Researcher: The target is a TraR/DksA family transcriptional regulator: MKPEELQKFRELLLKEKRRIWKSLMRIKKVEQKIGDSWQEPKDLEDWAQVSFDEFFKLQVANHELQIVREIDEALKRIEQGKYGLCERCGNLIERERLKLLPWTRLCSKCARLIGG

The starting minibinder is: SSELAKKLLEAEMKAVEQLVDSEKYSEILYRLNDYLQKFVKGDLEAAKKLAETMKELAKIEDLSEEVRKMFAELAEEVEEYIKEKEEEEAKKSQ

Predicted complex (target, then binder):
Amino acid sequence: MKPEELQKFRELLLKEKRRIWKSLMRIKKVEQKIGDSWQEPKDLEDWAQVSFDEFFKLQVANHELQIVREIDEALKRIEQGKYGLCERCGNLIERERLKLLPWTRLCSKCARLIGG
Amino acid sequence: SSELAKKLLEAEMKAVEQLVDSEKYSEILYRLNDYLQKFVKGDLEAAKKLAETMKELAKIEDLSEEVRKMFAELAEEVEEYIKEKEEEEAKKSQ
């Protein structure tokens, strides 16, 4: 893969990482503003339970953080010179697949074999 | 209590804004997020790790001086909170 292409995919990965973190921070900001009018729980155990109800919504956010980890691994593969190679078969991952799923480790064929 | 949690959330947001573009800081951001979530649940061991993580953040030169100071002060506040809770547990044991 040409250095210019690698830089474009690096920028795409960083853009997606920023988008996910910004979404997570926006959710926390809204919850903080709502909580400002809230009656405070009696102690930390009650506060932890109220925060757990709020963090149930953040269970979805923790799934998104798993995607951020995959983005970081893809960025690491760019630095190692391994980006764009299927980890199962060693063939090049399709460019259109990388444009849609820049953190993917597998070409479409191998991804189907694991899924199917 | 609630005020400490608000300060911690603000500090986390600022660290993400300043560090997200560098993958070399991704692990410390994951740790900060994880320990903060567990601290809010009342996990006192996570609170200790949160304080340690914030002390590391206070030394990261890619963070602004303002944010480094925020983390240094918050680490002390979390440590003070831990001490208060450990003293409460010691009284229950008597």

Modeller: All structures and changes in binding here are computed predictions, not laboratory measurements.

Researcher: Rate Glu23Asp+Gly42Val as positive, negative or null for affinity. Binder Glu23, in helix 2, forms a salt bridge with target Arg10 and touches Leu75, near the like-charged Glu79. The binder's loop residue Gly42 makes no steady contact.

Modeller: Strongly negative, by prediction. The candidate has no reliable bound pose, so contacts cannot explain the loss, and neither replacement can be singled out. The starting design remains the incumbent.

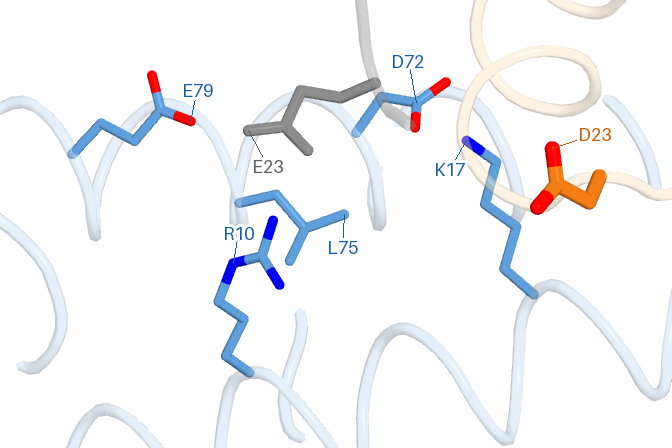
Glu23Asp overlaid on the incumbent's pose, with the old side chain gray, the new one orange, and target residues including Arg10, Leu75 and Glu79 blue. Each close-up shows one of several predicted models, with close polar atoms joined by dashes; the discussion ignores those that don't recur across predictions.

Researcher: Does Glu23Asp+Leu29Tyr sacrifice binding strength? Besides shortening Arg10's partner, it changes binder Leu29, which rests against target Trp21 from helix 2.

Modeller: Yes, much predicted strength is sacrificed, and the binder's placement becomes uncertain. Both candidates so far share Asp23, but neither isolates it.

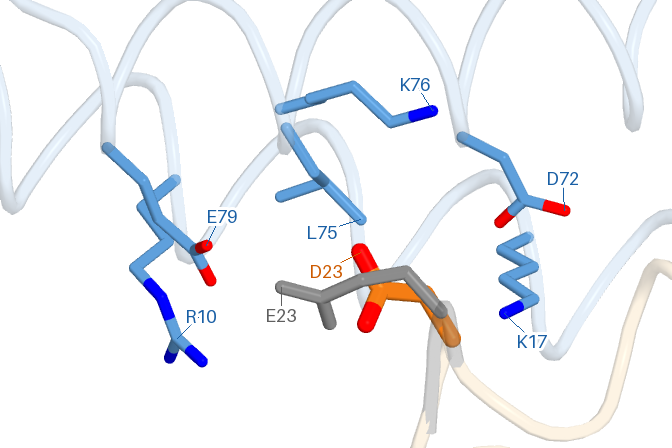
Glu23Asp near target Arg10, Leu75 and Glu79.

Researcher: Does Glu12Met+Val40Ile weaken the interaction? Binder Glu12, in helix 1, pairs with target Lys28; Val40, in helix 2, has no regular partner.

Modeller: Yes, it weakens the modelled interaction, leaving no dependable pose. Losing the charge that complements Lys28 may matter, though Ile40 could contribute.

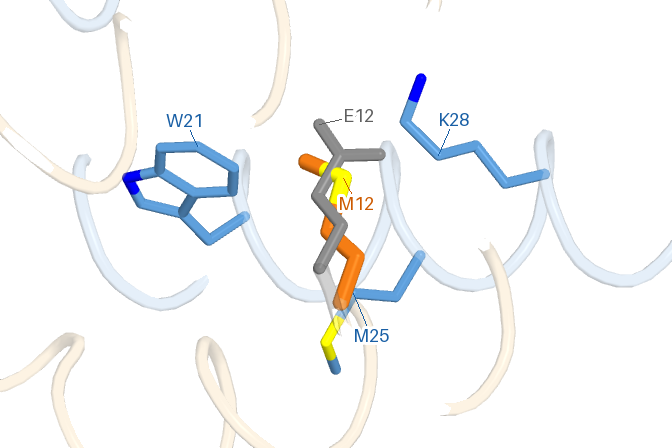
Glu12Met beside target Trp21, Met25 and Lys28.

Researcher: How does Lys6Leu+Asp21Asn rate for affinity? Binder Lys6, in helix 1, touches target Gln32 and bridges to Asp36. The binder's loop residue Asp21 packs and pairs with target Arg18.

Modeller: Very negative, the prediction suggests, with no settled arrangement. Each replacement removes a salt-bridging charge, so either could be responsible.

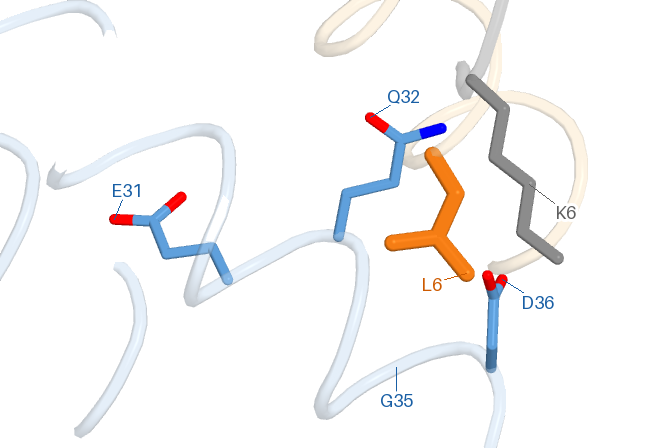
Lys6Leu with target Gln32 and Asp36.

Researcher: Does Leu29Tyr alone, at the contact with target Trp21, sacrifice strength?

Modeller: Yes, predicted strength falls sharply even without Asp23, and no clear pose emerges. Tyrosine's larger, hydroxyl-bearing ring probably fits poorly where leucine meets the tryptophan.

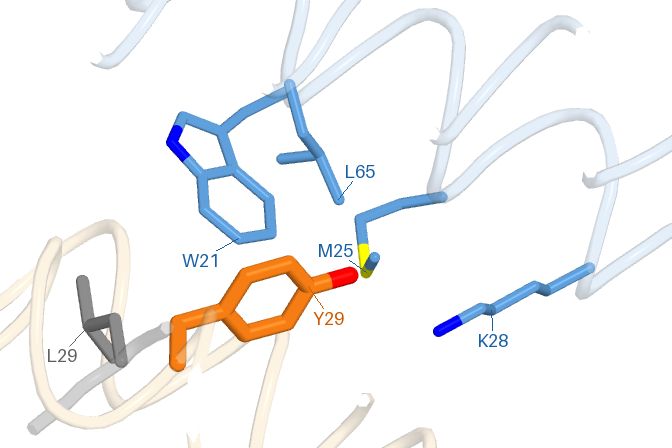
Leu29Tyr laid onto the incumbent's pose near target Trp21 and Leu65.

Researcher: Does Leu9Gly weaken the interaction? Binder Leu9, in helix 1, lies against target Lys28 and Gln32.

Modeller: No, the computed interaction is essentially unaffected, and the incumbent stays. Gly9 only grazes Gln32, while binder Lys6 loses its packing there and binder Asn33 its hydrogen bond to Lys28. These contacts appear dispensable.

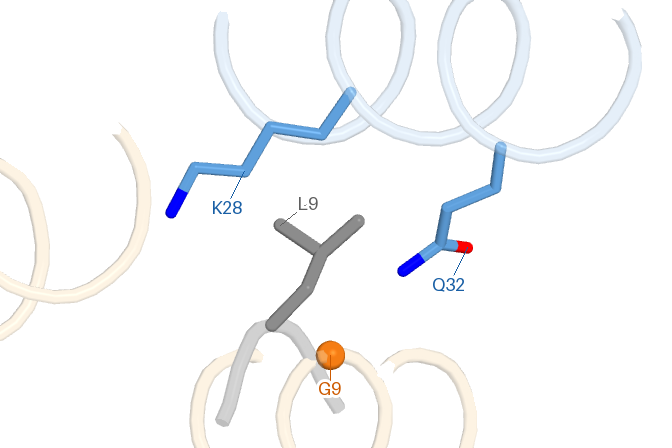
Leu9Gly beside target Lys28 and Gln32.

Researcher: Rate Ser22Asp for affinity. This binder loop serine just brushes target Lys17.

Modeller: Positive, by prediction, so Asp22 joins the incumbent. It makes no steady target contact, leaving the gain unexplained.

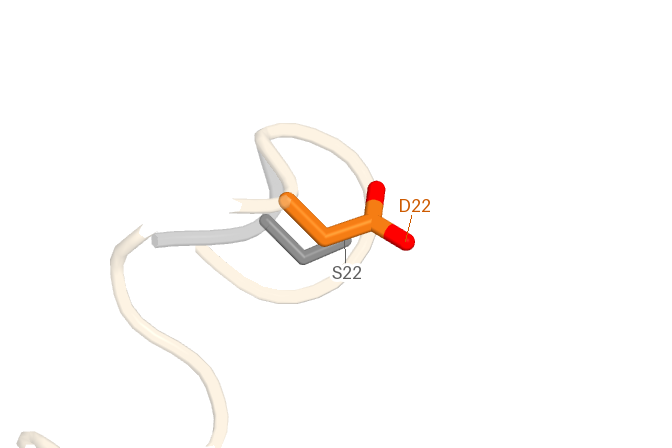
Ser22Asp, with no target residue close enough to draw.

Researcher: Does Ser26Tyr cost binding strength? Binder Ser26, in helix 2, hydrogen-bonds to target Lys17 and Asp72.

Modeller: Yes, the expected cost is large, and the binder cannot be placed reliably. A bulky ring probably cannot put its hydroxyl where serine's sits.

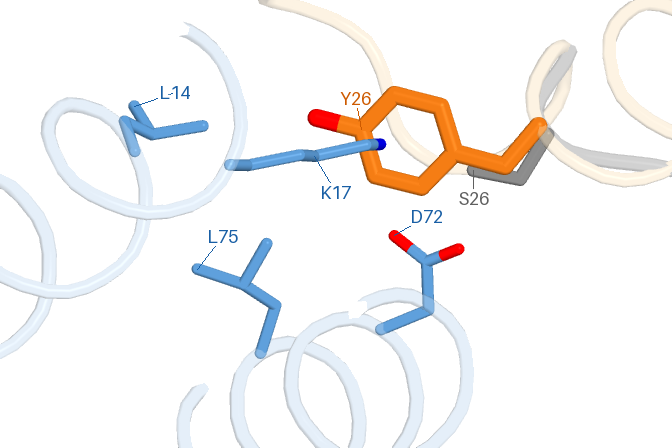
Ser26Tyr overlaid on the incumbent's pose near target Lys17 and Asp72.

Researcher: Does Ser26Thr, facing that same pair, weaken the interaction?

Modeller: Yes, it greatly weakens the predicted interaction, again without a trustworthy pose. Threonine keeps the hydroxyl, so its extra methyl may crowd the site or turn that hydroxyl away.

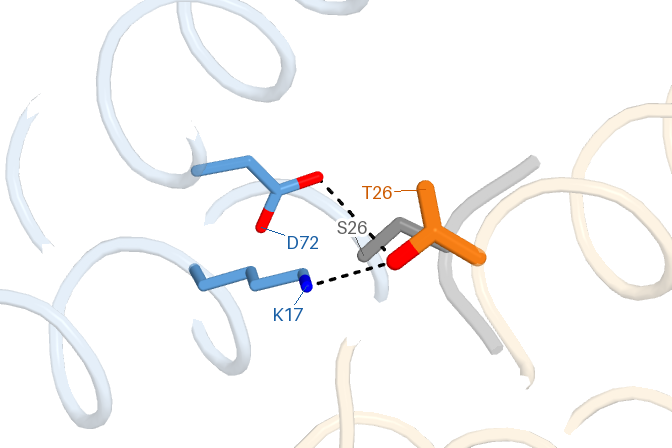
Ser26Thr with target Lys17 and Asp72.

Researcher: Is Ser26Gly+Glu27Tyr positive, negative or null? It changes that serine and neighbouring binder Glu27, which forms a salt bridge with target Arg69.

Modeller: Strongly negative for computed affinity, with the pose unresolved. Removing the hydroxyl fits a need for serine, but losing Glu27's charge could also contribute.

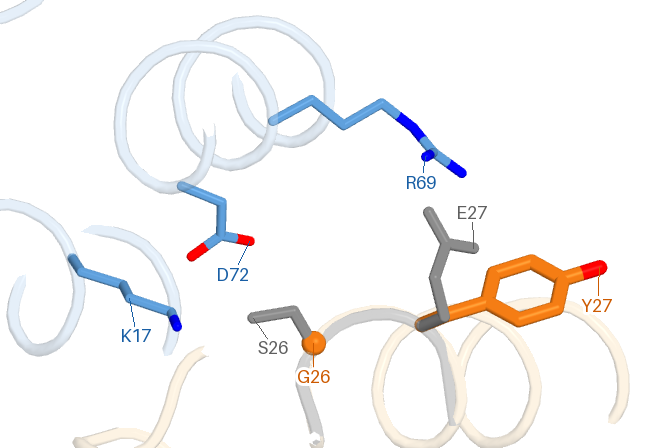
Ser26Gly+Glu27Tyr laid onto the incumbent's pose near target Lys17, Arg69 and Asp72.

Researcher: Does Ala5Phe+Val16Ala sacrifice strength? In binder helix 1, Ala5 skims target Gln32 and Val16 sits against Trp21.

Modeller: Yes, modelled strength drops steeply, and no convincing complex forms. Alanine may cover Trp21 too little, or phenylalanine may intrude; their effects cannot be separated.

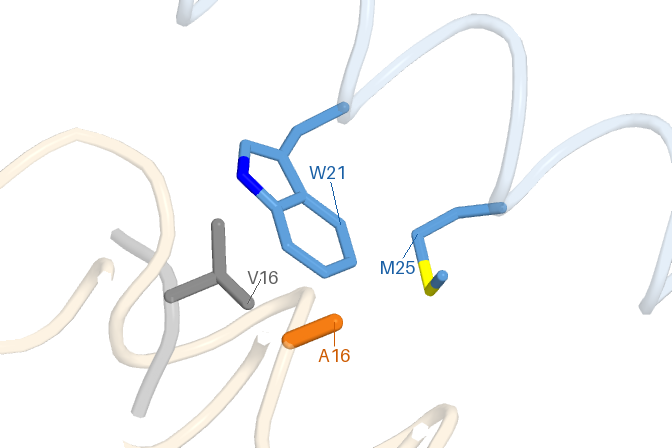
Val16Ala beside target Trp21 and Met25.

Researcher: Does Glu12Phe weaken the interaction? In the incumbent, Glu12 touches target Met25 as well as pairing with Lys28.

Modeller: Yes, the predicted interaction is far weaker, and its geometry is uncertain. A ring might suit Met25, but apparently cannot make up for the salt bridge.

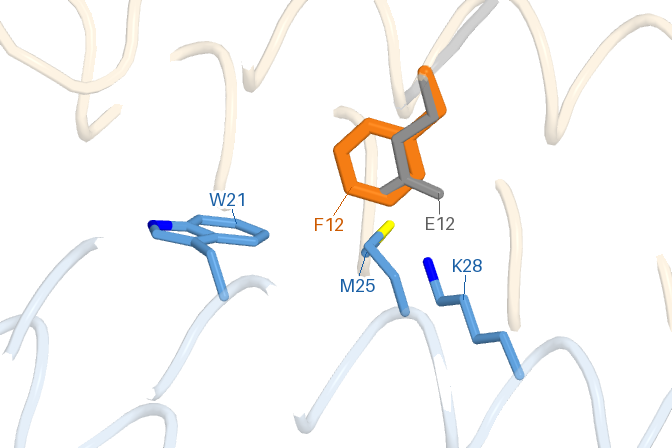
Glu12Phe overlaid on the incumbent's pose near target Met25 and Lys28.

Researcher: Rate Glu12Lys, at the same contacts.

Modeller: Heavily negative for expected affinity, with no credible pose. Lysine would put a positive charge beside target Lys28. Together with the methionine and phenylalanine candidates, this suggests the position needs its acid.

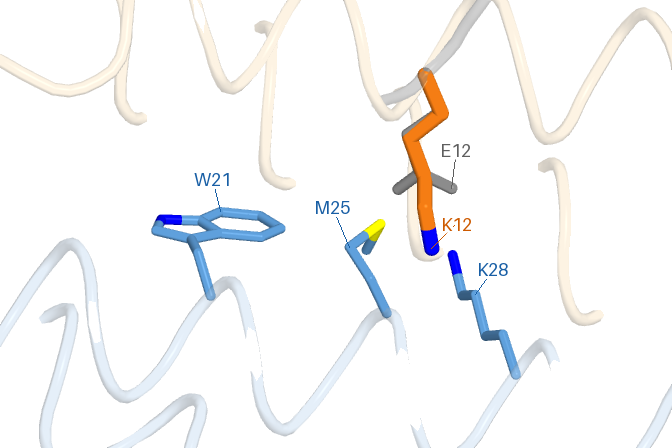
Glu12Lys laid onto the incumbent's pose near target Met25 and Lys28.

Researcher: Does Val20Thr sacrifice strength? Val20, in the binder's loop, nestles against target Lys17 and Trp21, with a backbone hydrogen bond to Lys17.

Modeller: Yes, a great deal by prediction, and the placement is unclear. Threonine has nearly valine's shape, so the likely problem is a polar hydroxyl in a nonpolar contact.

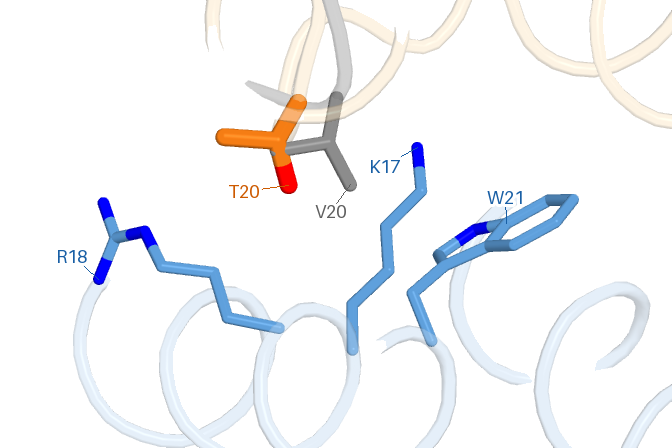
Val20Thr overlaid on the incumbent's pose near target Lys17 and Trp21.

Researcher: Does Asp21Val weaken the interaction? Binder Asp21 forms the salt bridge with target Arg18.

Modeller: Yes, it severely weakens the computed interaction, leaving no firm pose. Valine cannot pair with arginine. The earlier asparagine also lacks the charge, which points to that bridge mattering.

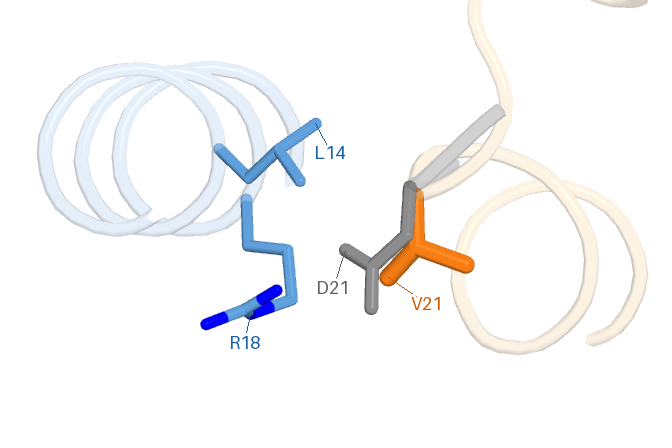
Asp21Val with target Leu14 and Arg18.

Researcher: How does Val40Arg rate? Binder Val40 has no lasting target contact.

Modeller: Positive for predicted affinity, and it is carried forward with Asp22. Arg40 forms a salt bridge with target Glu31, so its reach and charge probably explain the gain. Meanwhile binder Leu9 trades target Gln32 for Lys29, and binder Ser2 loses a hydrogen bond to Gln32.

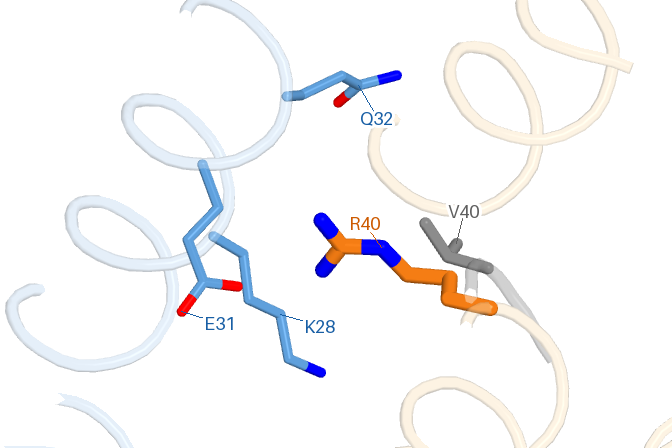
Val40Arg near target Lys28, Glu31 and Gln32.

Researcher: Does Leu9Ile+Met13Ala sacrifice strength? In binder helix 1, Leu9 now meets target Lys28 and Lys29, and Met13 touches Met25.

Modeller: No, modelled strength improves, and both enter the incumbent. Ile9 keeps those lysines and adds Gln32, Ala13 still reaches Met25, and binder Arg40 gains a hydrogen bond to Gln32. The helix may sit more snugly, but neither replacement earns the credit alone.

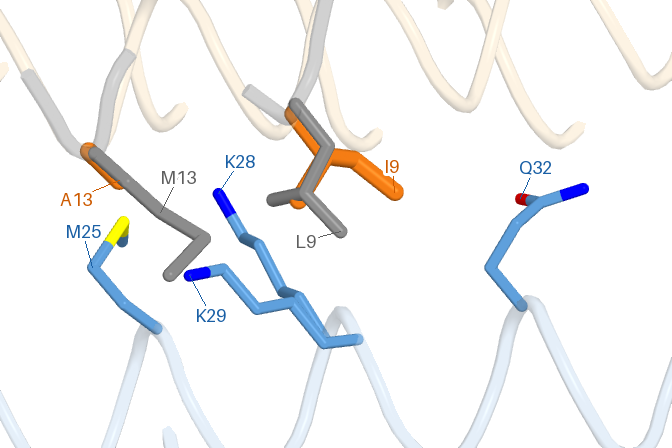
Leu9Ile+Met13Ala with target Met25, Lys28, Lys29 and Gln32.

Researcher: Does Glu23Gly+Gln37Asn weaken the interaction? Binder Glu23 still contacts target Arg10 and Leu75 near Glu79; Gln37, also in binder helix 2, has no steady partner.

Modeller: No, the predicted interaction tightens, and both are kept. Asn37 hydrogen-bonds to target Lys28, Gly23 holds no contact, and binder Glu27 loses its bridge to Arg69. The new bond may help, as may relief from repulsion by Glu79, which aspartate would retain. Their shares are unknown.

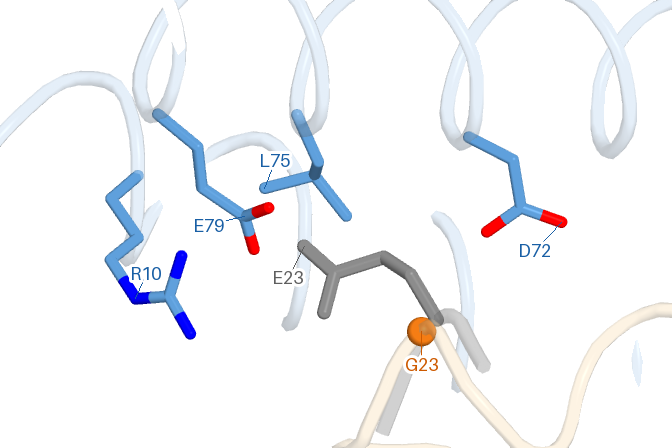
Glu23Gly near target Arg10, Leu75 and Glu79.

Researcher: Which design is best overall?

Modeller: The one carrying Leu9Ile+Met13Ala+Ser22Asp+Glu23Gly+Gln37Asn+Val40Arg, predicted to bind far better than the start, with a confidently modelled interface: SSELAKKLIEAEAKAVEQLVDDGKYSEILYRLNDYLNKFRKGDLEAAKKLAETMKELAKIEDLSEEVRKMFAELAEEVEEYIKEKEEEEAKKSQ

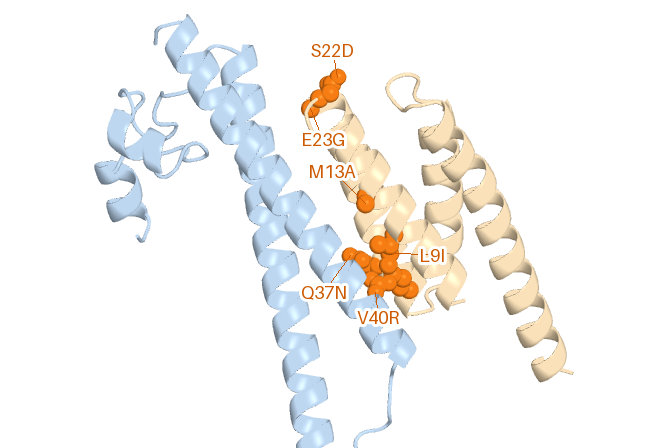
The final complex, target pale blue and binder pale orange, with side chains that differ from the start as orange spheres.

Researcher: What does this target want from a binder?

Modeller: The predictions favor nonpolar cover around target Trp21 from binder Val16, Val20 and Leu29, joined by Tyr30, which no candidate changes. Around that patch, they favor a small hydroxyl at Ser26 for target Lys17 and Asp72, and acids at binder positions 12 and 21 for target Lys28 and Arg18.

Farther out, they favor a long, positive Arg40 for target Glu31. Binder Lys6 facing Asp36, Ile9 and Ala13 against the target helix, Asn37 facing Lys28, and Gly23 also appear suitable, though that evidence comes from paired replacements.

They disfavor enlarging binder Ser26 or Leu29, making Val20 polar, and removing either key acid. At positions 20 and 26, even a modest change to threonine carries a large predicted cost.